User: What surface does this antibody Fv cover on its target, a bacterial putative GTP cyclohydrolase 1 type 2?

Target: MYKLVFFVPESHKELVKEAIFNAGAGQFDGYEFCSWETLGTGQFRPLSGSQPFIGESGKIEQVNEYRVETICTNDTIKAAVSALKLAHPYEEPAYQYWLVNQEDF

Starting design: VH: QVQLVQSGAEVKKPGSSVKVSCKASGGIFEQYDYNWVRQAPGQGLEWMGGIVAVISRANYAQKFQGRVTITADKSTSTAYMELSSLRSEDTAVYYCARPPKRKRPSGEYLDVWGQGTTVTVSS VL: QSVLTQPPSASGTPGQRVTISCSGSSSNFGRYYINWYQQLPGTAPKLLIYDNNKRASGVPDRFSGSKSGTSASLAISGLQSEDEADYYCAAFDESLRAWVFGGGIKLTVL

Computed backbone of the complex, before any changes:
């Protein structure tokens, strides 16, 4: 089982969630569309030459964004990540996934 | 390069329907939202609705709810807008437009516009 | 829906600096990232400014945008005859998932 985490602006949060749920994310033990999210502040500093558009900046930029997390099976993680990339407004969305263990009780 | 190419001009009678196409080239079709904006003669720009292609989810301006249907066909890389029960007030230029995929965080903006499709509704 | 309000017209002479305004209610306007679109007669709109003050690719630096309080402005310095066009402010309202456009302003270059 995988934990999948991504960062998304409010404008696309529900759209990206819907896309990855349609691809099989968020299904667990009789529940579907399972996720957790929190609003936070993303931070970065563009490096020189990173954008040929007007207004290069060496200044730290801050954006409001959501950290969203959900679960995927081994069979669904690849499709979920593909759907995330299609729905996300950025060319290179910030996301990570890793294996998690759940022990039977 | 990224282009949106729309279908040609149409003349319609009141009470009929029109379906305008918007063919996208450049990039992966379903990565974008496709928006429809119209402009009556001598008037301003008016958003009609849009579609999120990856989930086929359309959203409509309240004024057009019930008369407009927006669809996307991934196999032809084409978005469509169909407006039914046409009236003379629906005479306008109809534009499709889409936002970019962004390299940096930004608000929404429409950087690619189709050439427009003139629809004339006359008896 | 949220309303963006623009005066219907403005004018200026070549070389002058002109300012085109856009206003909205305090309840929604503060959340908007304002776009400016130029429309020459018989053509599709062209993006000039996004994110309140960022110029789109290929737009001359004599065009600049700003936003303060419940108002946004497009400034055109060194006014030229080819700047005669309609100008629209616009924003995407994230809560409604809808685009809103101002009524547009016709700029005449005398």
């Amino acid at each position: 089982m995988y934990k999948l985490v991504f960062f998304v602006p409010e404008s696309h949060k529900e759209l990206v969630k819907e896309a990855i749920f349609n691809a099989g994310a968020g299904q667990f033990d009789g529940y579907e569309f399972c996720s957790w999210e929190t609003l936070g502040t993303g931070q970065f500093r563009p490096l020189s030459g990173s954008q040929p558009f007007i207004g290069e900046s060496g200044k730290i930029e801050q954006v409001n964004e959501y950290r969203v997390e959900t679960i995927c099976t081994n069979d669904t993680i690849k499709a979920a990540v593909s759907a995330l990339k299609l729905a996300h407004p950025y060319e290179e969305p910030a996301y990570q996934y890793w294996l998690v263990n759940q022990e039977d009780f | 390069q990224v282009q949106l190419v729309q279908s040609g001009a149409e003349v319609k009678k009141p009470g009929s329907s029109v379906k305008v196409s918007c063919k996208a080239s450049g990039g992966i079709f379903e990565q974008y939202d496709y928006n429809w904006v119209r402009q009556a003669p001598g008037q301003g720009l008016e958003w009609m609705g849009g579609i999120v292609a990856v989930i086929s989810r359309a959203n409509y301006a309240q004024k057009f709810q019930g008369r407009v249907t927006i669809t996307a066909d991934k196999s032809t890389s084409t978005a469509y807008m169909e407006l039914s029960s046409l009236r003379s007030e629906d005479t306008a230029v109809y534009y499709c437009a889409r936002p970019p995929k962004r390299k940096r965080p930004s608000g929404e903006y429409l950087d690619v516009w189709g050439q427009g499709t003139t629809v004339t509704v006359s008896s | 829906q949220s309303v963006l309000t623009q005066p219907p017209s403005a004018s200026g002479t070549p070389g002058q600096r002109v300012t085109i305004s856009c206003s909205g209610s305090s309840s929604n306007f503060g959340r908007y990232y304002i776009n400016w679109y130029q429309q020459l007669p018989g053509t599709a709109p062209k993006l000039l400014i996004y994110d309140n003050n960022k110029r789109a690719s290929g737009v001359p630096d004599r065009f600049s945008g700003s936003k303060s309080g419940t108002s946004a402005s497009l400034a055109i310095s060194g006014l030229q005859s080819e700047d005669e066009a309609d100008y629209y402010c616009a924003a995407f309202d994230e809560s409604l998932r809808a685009w809103v456009f101002g009524g547009g302003i016709k700029l005449t270059v005398l």

Expert: It covers two helical patches of the target, one at Leu15, Glu18 and Ala19, the other at Leu86 and Ala87. It also reaches the loops around Ser11, Phe53 and Tyr90, and the strand residues Phe44 and Val63. Binder residues are marked VH or VL, with each chain numbered sequentially. All structures and binding effects here come from computational prediction rather than laboratory measurement.

User: VH Arg104 rests on target Pro46 and hydrogen-bonds to Ser50, while VL Arg55 grazes target Ile54. Does VH R104Y + VL R55F make the binder stick better?

Expert: No, predicted binding stays roughly where it was. VH Tyr104 keeps both contacts and adds target Phe44 and Phe53, while VL Phe55 has no lasting partner. The extra packing brings no net gain, so the starting design remains the incumbent.

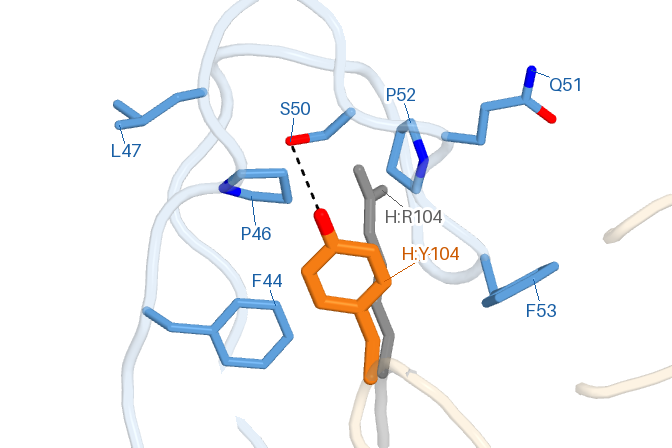
VH R104Y near target Phe44, Pro46, Ser50 and Phe53, with the old side chain gray, the new one orange and target residues blue. Each close-up shows one of several predicted models, with close polar atoms joined by dashes; the text counts only contacts that most of the models share.

User: VH Arg102 pairs its backbone with those of target Pro89 and Glu91, and VL Ala56 has no regular contact. Is VH R102G + VL A56G tighter or looser than the incumbent?

Expert: Far looser, by prediction. No reliable bound arrangement emerges. Glycine may make CDR-H3 too flexible to hold that pairing, but neither substitution is tested alone.

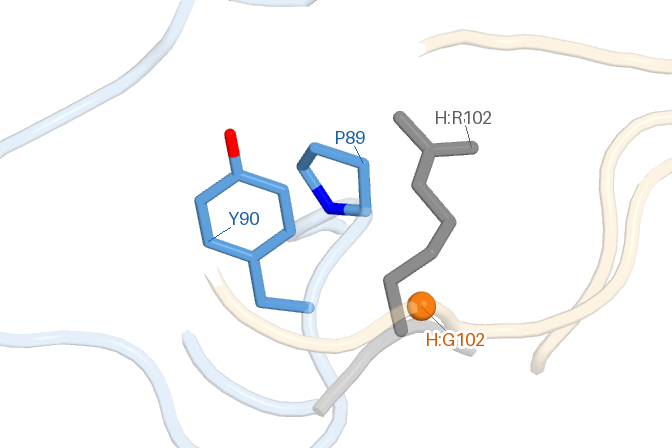
VH R102G beside target Pro89 and Tyr90.

User: VH Glu108 hydrogen-bonds to target Ser11 and His12. Is VH E108I likely to make the binder stickier?

Expert: No, it is expected to be less sticky. Isoleucine only brushes target His12, and its side chain cannot form hydrogen bonds, which probably matters against this polar loop.

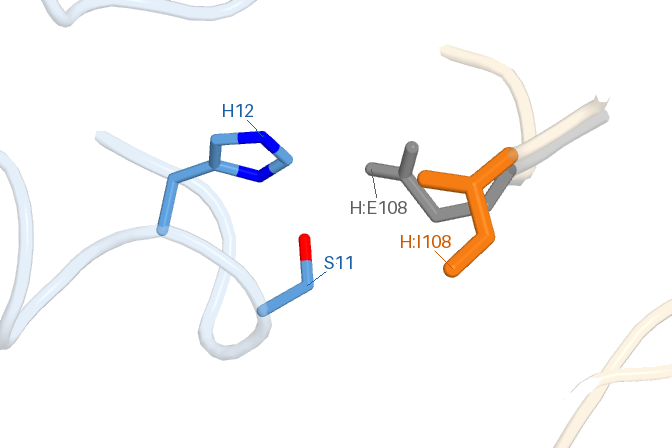
VH E108I beside target Ser11 and His12.

User: VH Ile55 lies against target Leu15, Glu18 and Ala19. Does VH I55V make a better or a worse binder?

Expert: Neither; it stays comparable in the model. The shorter valine loses target Leu15, and VH Glu108 loses its bond to target His12. VH Arg57 now touches that leucine, perhaps compensating.

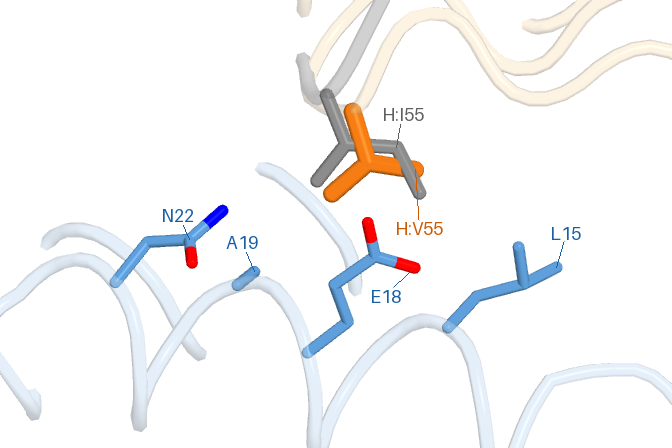
VH I55V against target Leu15, Glu18 and Ala19.

User: VL Arg97 hydrogen-bonds to the backbone of target Ser11 and touches Leu15. Does binding survive VL R97Y intact?

Expert: Yes, predicted binding is intact. Tyrosine loses the hydrogen bond but still covers target Leu15, suggesting that the bond is dispensable.

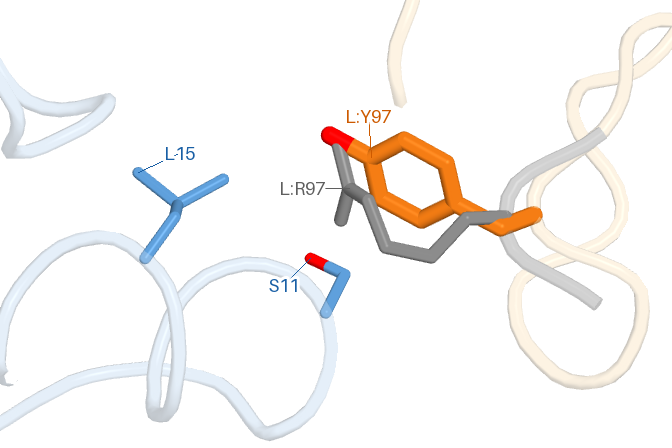
VL R97Y near target Ser11 and Leu15.

User: VL Glu94 touches target Ser11 and sits close to Glu10. Is the VL E94T mutant going to bind worse?

Expert: No, it is predicted to bind better, and becomes the incumbent. Threonine keeps the contact with target Ser11, and being neutral, it probably relieves repulsion from target Glu10.

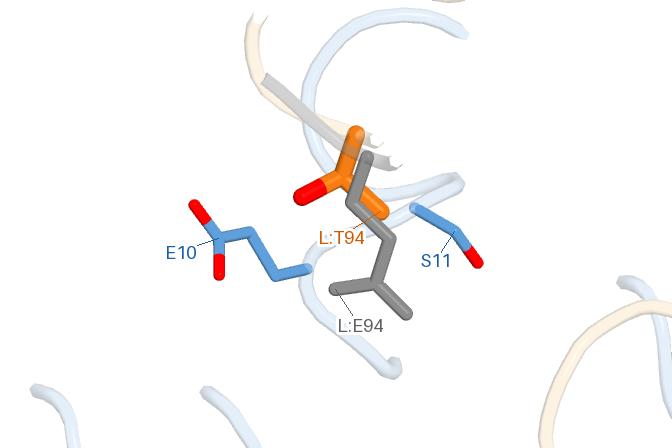
VL E94T beside target Glu10 and Ser11.

User: In this incumbent, VH Arg104 contacts target Pro46, Ser50 and Phe53, and VL Arg31 forms a salt bridge with target Glu10. Does VH R104M + VL R31K improve binding?

Expert: No, computed binding is about the same, so neither is kept. VH Met104 settles on target Phe44 instead, and VL Lys31 makes no persistent contact. Either the lost interactions contribute little or the new packing offsets them.

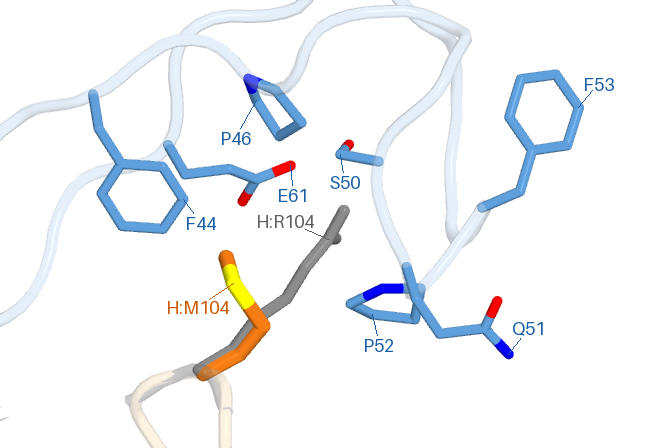
VH R104M near target Phe44, Pro46, Ser50 and Phe53.

User: VH Arg102 still has its backbone bonds to target Pro89 and Glu91. Is VH R102I tighter or looser than the incumbent?

Expert: Looser, in the prediction. Isoleucine retains both bonds and adds packing against target Tyr90, so the contacts do not explain the decline.

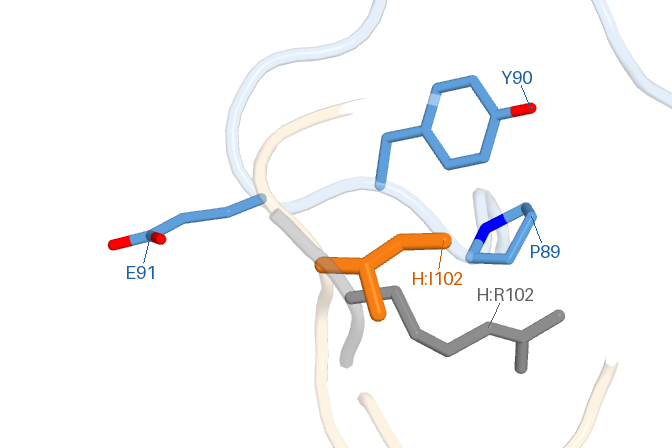
VH R102I beside target Pro89, Tyr90 and Glu91.

User: Take that backbone-paired VH Arg102 together with VH Arg104, which meets target Pro46, Ser50 and Phe53. Is VH R102S + R104Y likely to be stickier?

Expert: No, it is modelled as less sticky. VH Ser102 keeps the pairing and touches target Tyr90, while VH Tyr104 lies on target Phe44 and Pro46, without the Ser50 and Phe53 contacts. Tyrosine is tolerated in the earlier pair, which casts suspicion on serine without isolating it.

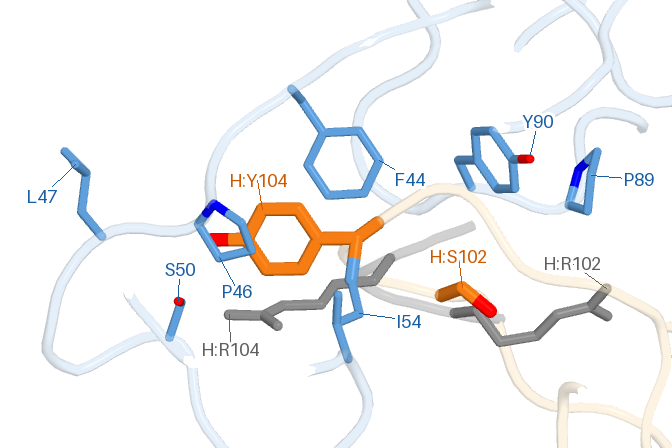
VH R102S + R104Y near target Phe44, Pro46, Pro89 and Tyr90.

User: VH Pro105 nestles against target Phe44, Val63 and Tyr90. Does VH P105G give a better or a worse binder?

Expert: A better binder by prediction, and it joins VL E94T in the incumbent. Glycine gives up the ring's packing and makes a backbone hydrogen bond to target Tyr90. VH Arg104 gains target Phe44 and a salt bridge to Glu65, and VH Lys101 reaches target Tyr90, although VH Glu108 loses its bond to target Ser11. Removing the rigid proline plausibly lets its neighbors fit more favorably.

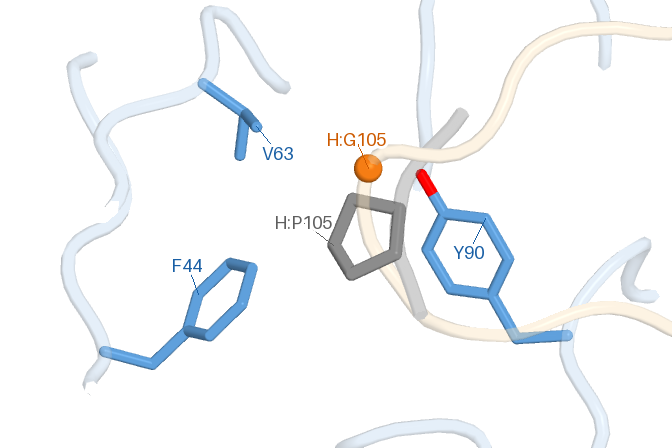
VH P105G beside target Phe44, Val63 and Tyr90.

User: With that glycine in place, VH Arg102 again pairs with target Pro89 and Glu91. Does binding survive VH R102I here?

Expert: Yes, modelled binding is intact, and the incumbent stands. Isoleucine keeps the pairing and leans on target Pro89 and Tyr90, while VH Gly105 loses its hydrogen bond. The same substitution is unfavorable with VH Pro105, so its effect seems to depend on the surrounding loop.

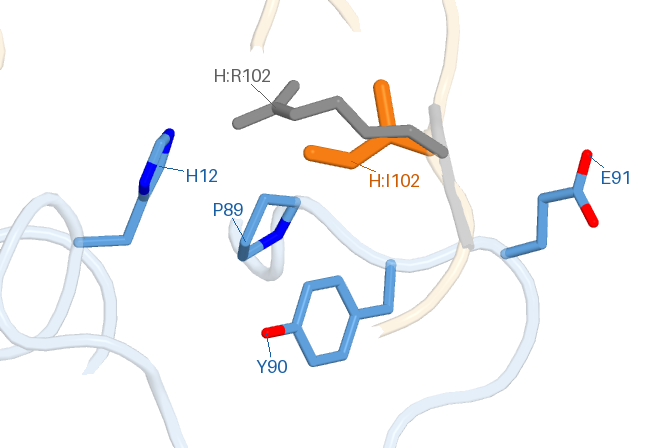
VH R102I near target His12, Pro89, Tyr90 and Glu91.

User: VH Val54 sits on target Leu86 and Ala87. Is the VH V54I mutant going to bind worse?

Expert: No, it is expected to bind about equally, and valine stays. Isoleucine covers the same residues, and VH Ile28 gains contact with target Leu86. This nonpolar patch appears to accept the extra bulk without rewarding it.

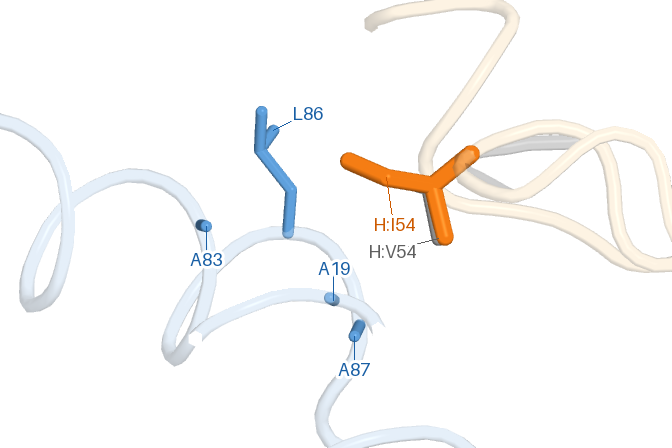
VH V54I against target Leu86 and Ala87.

User: VH Lys103 forms a salt bridge with target Glu91. Does VH K103W make the binder stick better?

Expert: No, it makes predicted binding worse. Tryptophan lies against target Pro52 and Glu92, which apparently does not repay the loss of a charge pair on this acidic stretch.

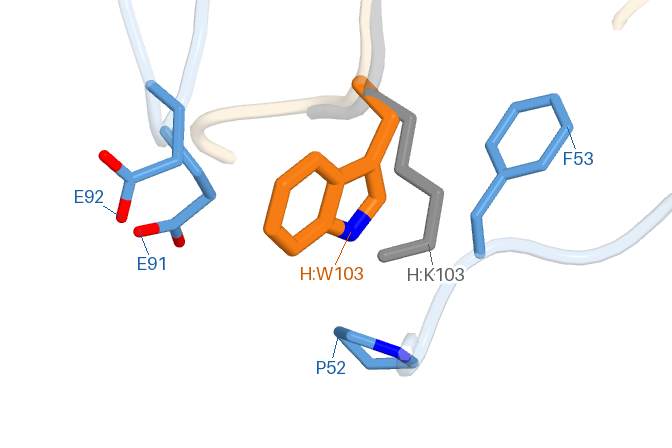
VH K103W near target Pro52, Glu91 and Glu92.

User: VH Ile55 still covers target Leu15, Glu18 and Ala19. Is VH I55H tighter or looser than the incumbent?

Expert: Looser, as computed. Histidine touches the same residues and adds a hydrogen bond to the backbone of target Leu15, but VL Arg97 loses contact with that leucine. Since valine is tolerated, this helix face may suit an aliphatic side chain better than a polar ring, which is costlier to remove from water.

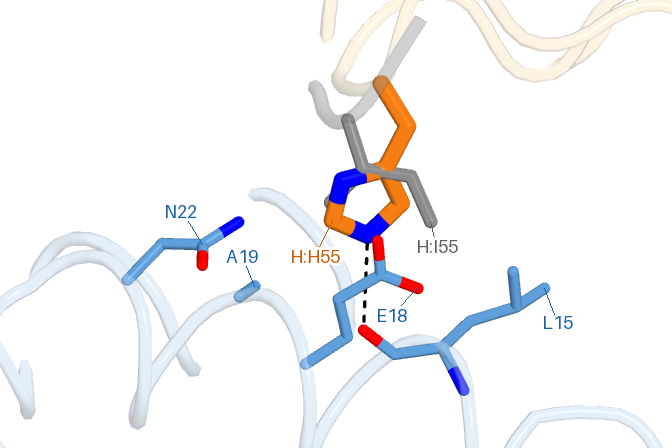
VH I55H against target Leu15, Glu18 and Ala19.

User: VH Gln31 touches target Leu86, and VH Arg102 pairs with target Pro89 and Glu91. Is VH Q31A + R102I likely to make the binder stickier?

Expert: Yes, it is predicted to be stickier, and both enter the incumbent. VH Ala31 still meets target Leu86, while VH Ile102 keeps the pairing and rests on target Pro89 and Tyr90. VH R102I alone is neutral on this background, which points to alanine, at least alongside isoleucine. A small nonpolar group may suit the target leucine better than a flexible polar one.

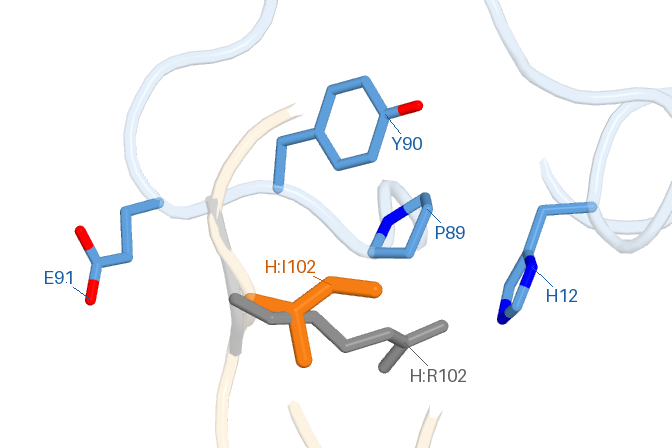
VH R102I, one substitution of the pair, beside target Pro89, Tyr90 and Glu91.

User: VL Asp51, in CDR-L2, has no consistent contact with the target. Does VL D51I make a better or a worse binder?

Expert: A far worse binder, in the prediction. Isoleucine makes no stable contact either, yet VH Ile102 loses its packing on target Pro89, and VH Lys103 loses its salt bridge to target Glu91. The aspartate may help position CDR-H3 indirectly.

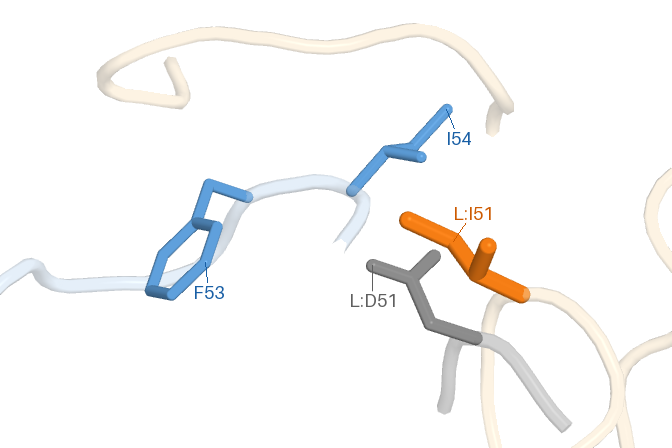
VL D51I with target Phe53 and Ile54.

User: Which design ranks highest overall?

Expert: The one carrying VH Q31A + R102I + P105G and VL E94T, which is predicted to bind far better than the start and has a confidently modelled interface.

Final design: VH: QVQLVQSGAEVKKPGSSVKVSCKASGGIFEAYDYNWVRQAPGQGLEWMGGIVAVISRANYAQKFQGRVTITADKSTSTAYMELSSLRSEDTAVYYCARPPKIKRGSGEYLDVWGQGTTVTVSS VL: QSVLTQPPSASGTPGQRVTISCSGSSSNFGRYYINWYQQLPGTAPKLLIYDNNKRASGVPDRFSGSKSGTSASLAISGLQSEDEADYYCAAFDTSLRAWVFGGGIKLTVL

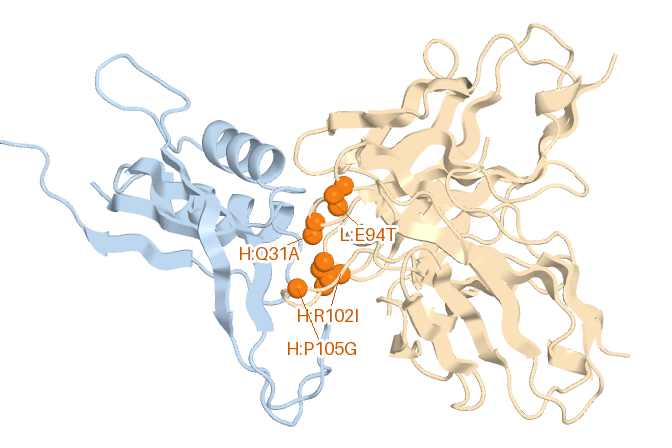
The whole final complex, with the target pale blue, the binder pale orange and side chains that differ from the start as orange spheres.

User: What does this target want from a binder?

Expert: The predictions favor a CDR-H3 that follows the target backbone, with VH Lys101 bonding to target Leu86 and His88, and the backbone of VH residue 102 pairing with target Pro89 and Glu91. They favor glycine over proline at VH 105, after which either arginine or isoleucine serves at VH 102. They also favor a positive VH 103 facing target Glu91 and a hydrogen-bonding VH 108 near target His12. VH Arg104 reaches target Glu65, though its position appears tolerant while VH Pro105 is present.

On the helices, the favored side chains are modest and nonpolar: alanine at VH 31, and valine or isoleucine at VH 54 and 55. VH Arg57 pairs with target Glu18, arginine or tyrosine at VL 97 covers target Leu15, and neutral threonine suits VL 94.

The predictions argue against an acid at VL 94, histidine at VH 55, and trading the polar contacts of VH 103 or 108 for hydrophobic bulk. Glycine and serine at VH 102 are suspect, though seen only in paired substitutions. They also favor keeping VL Asp51, even though it makes no steady contact with the target.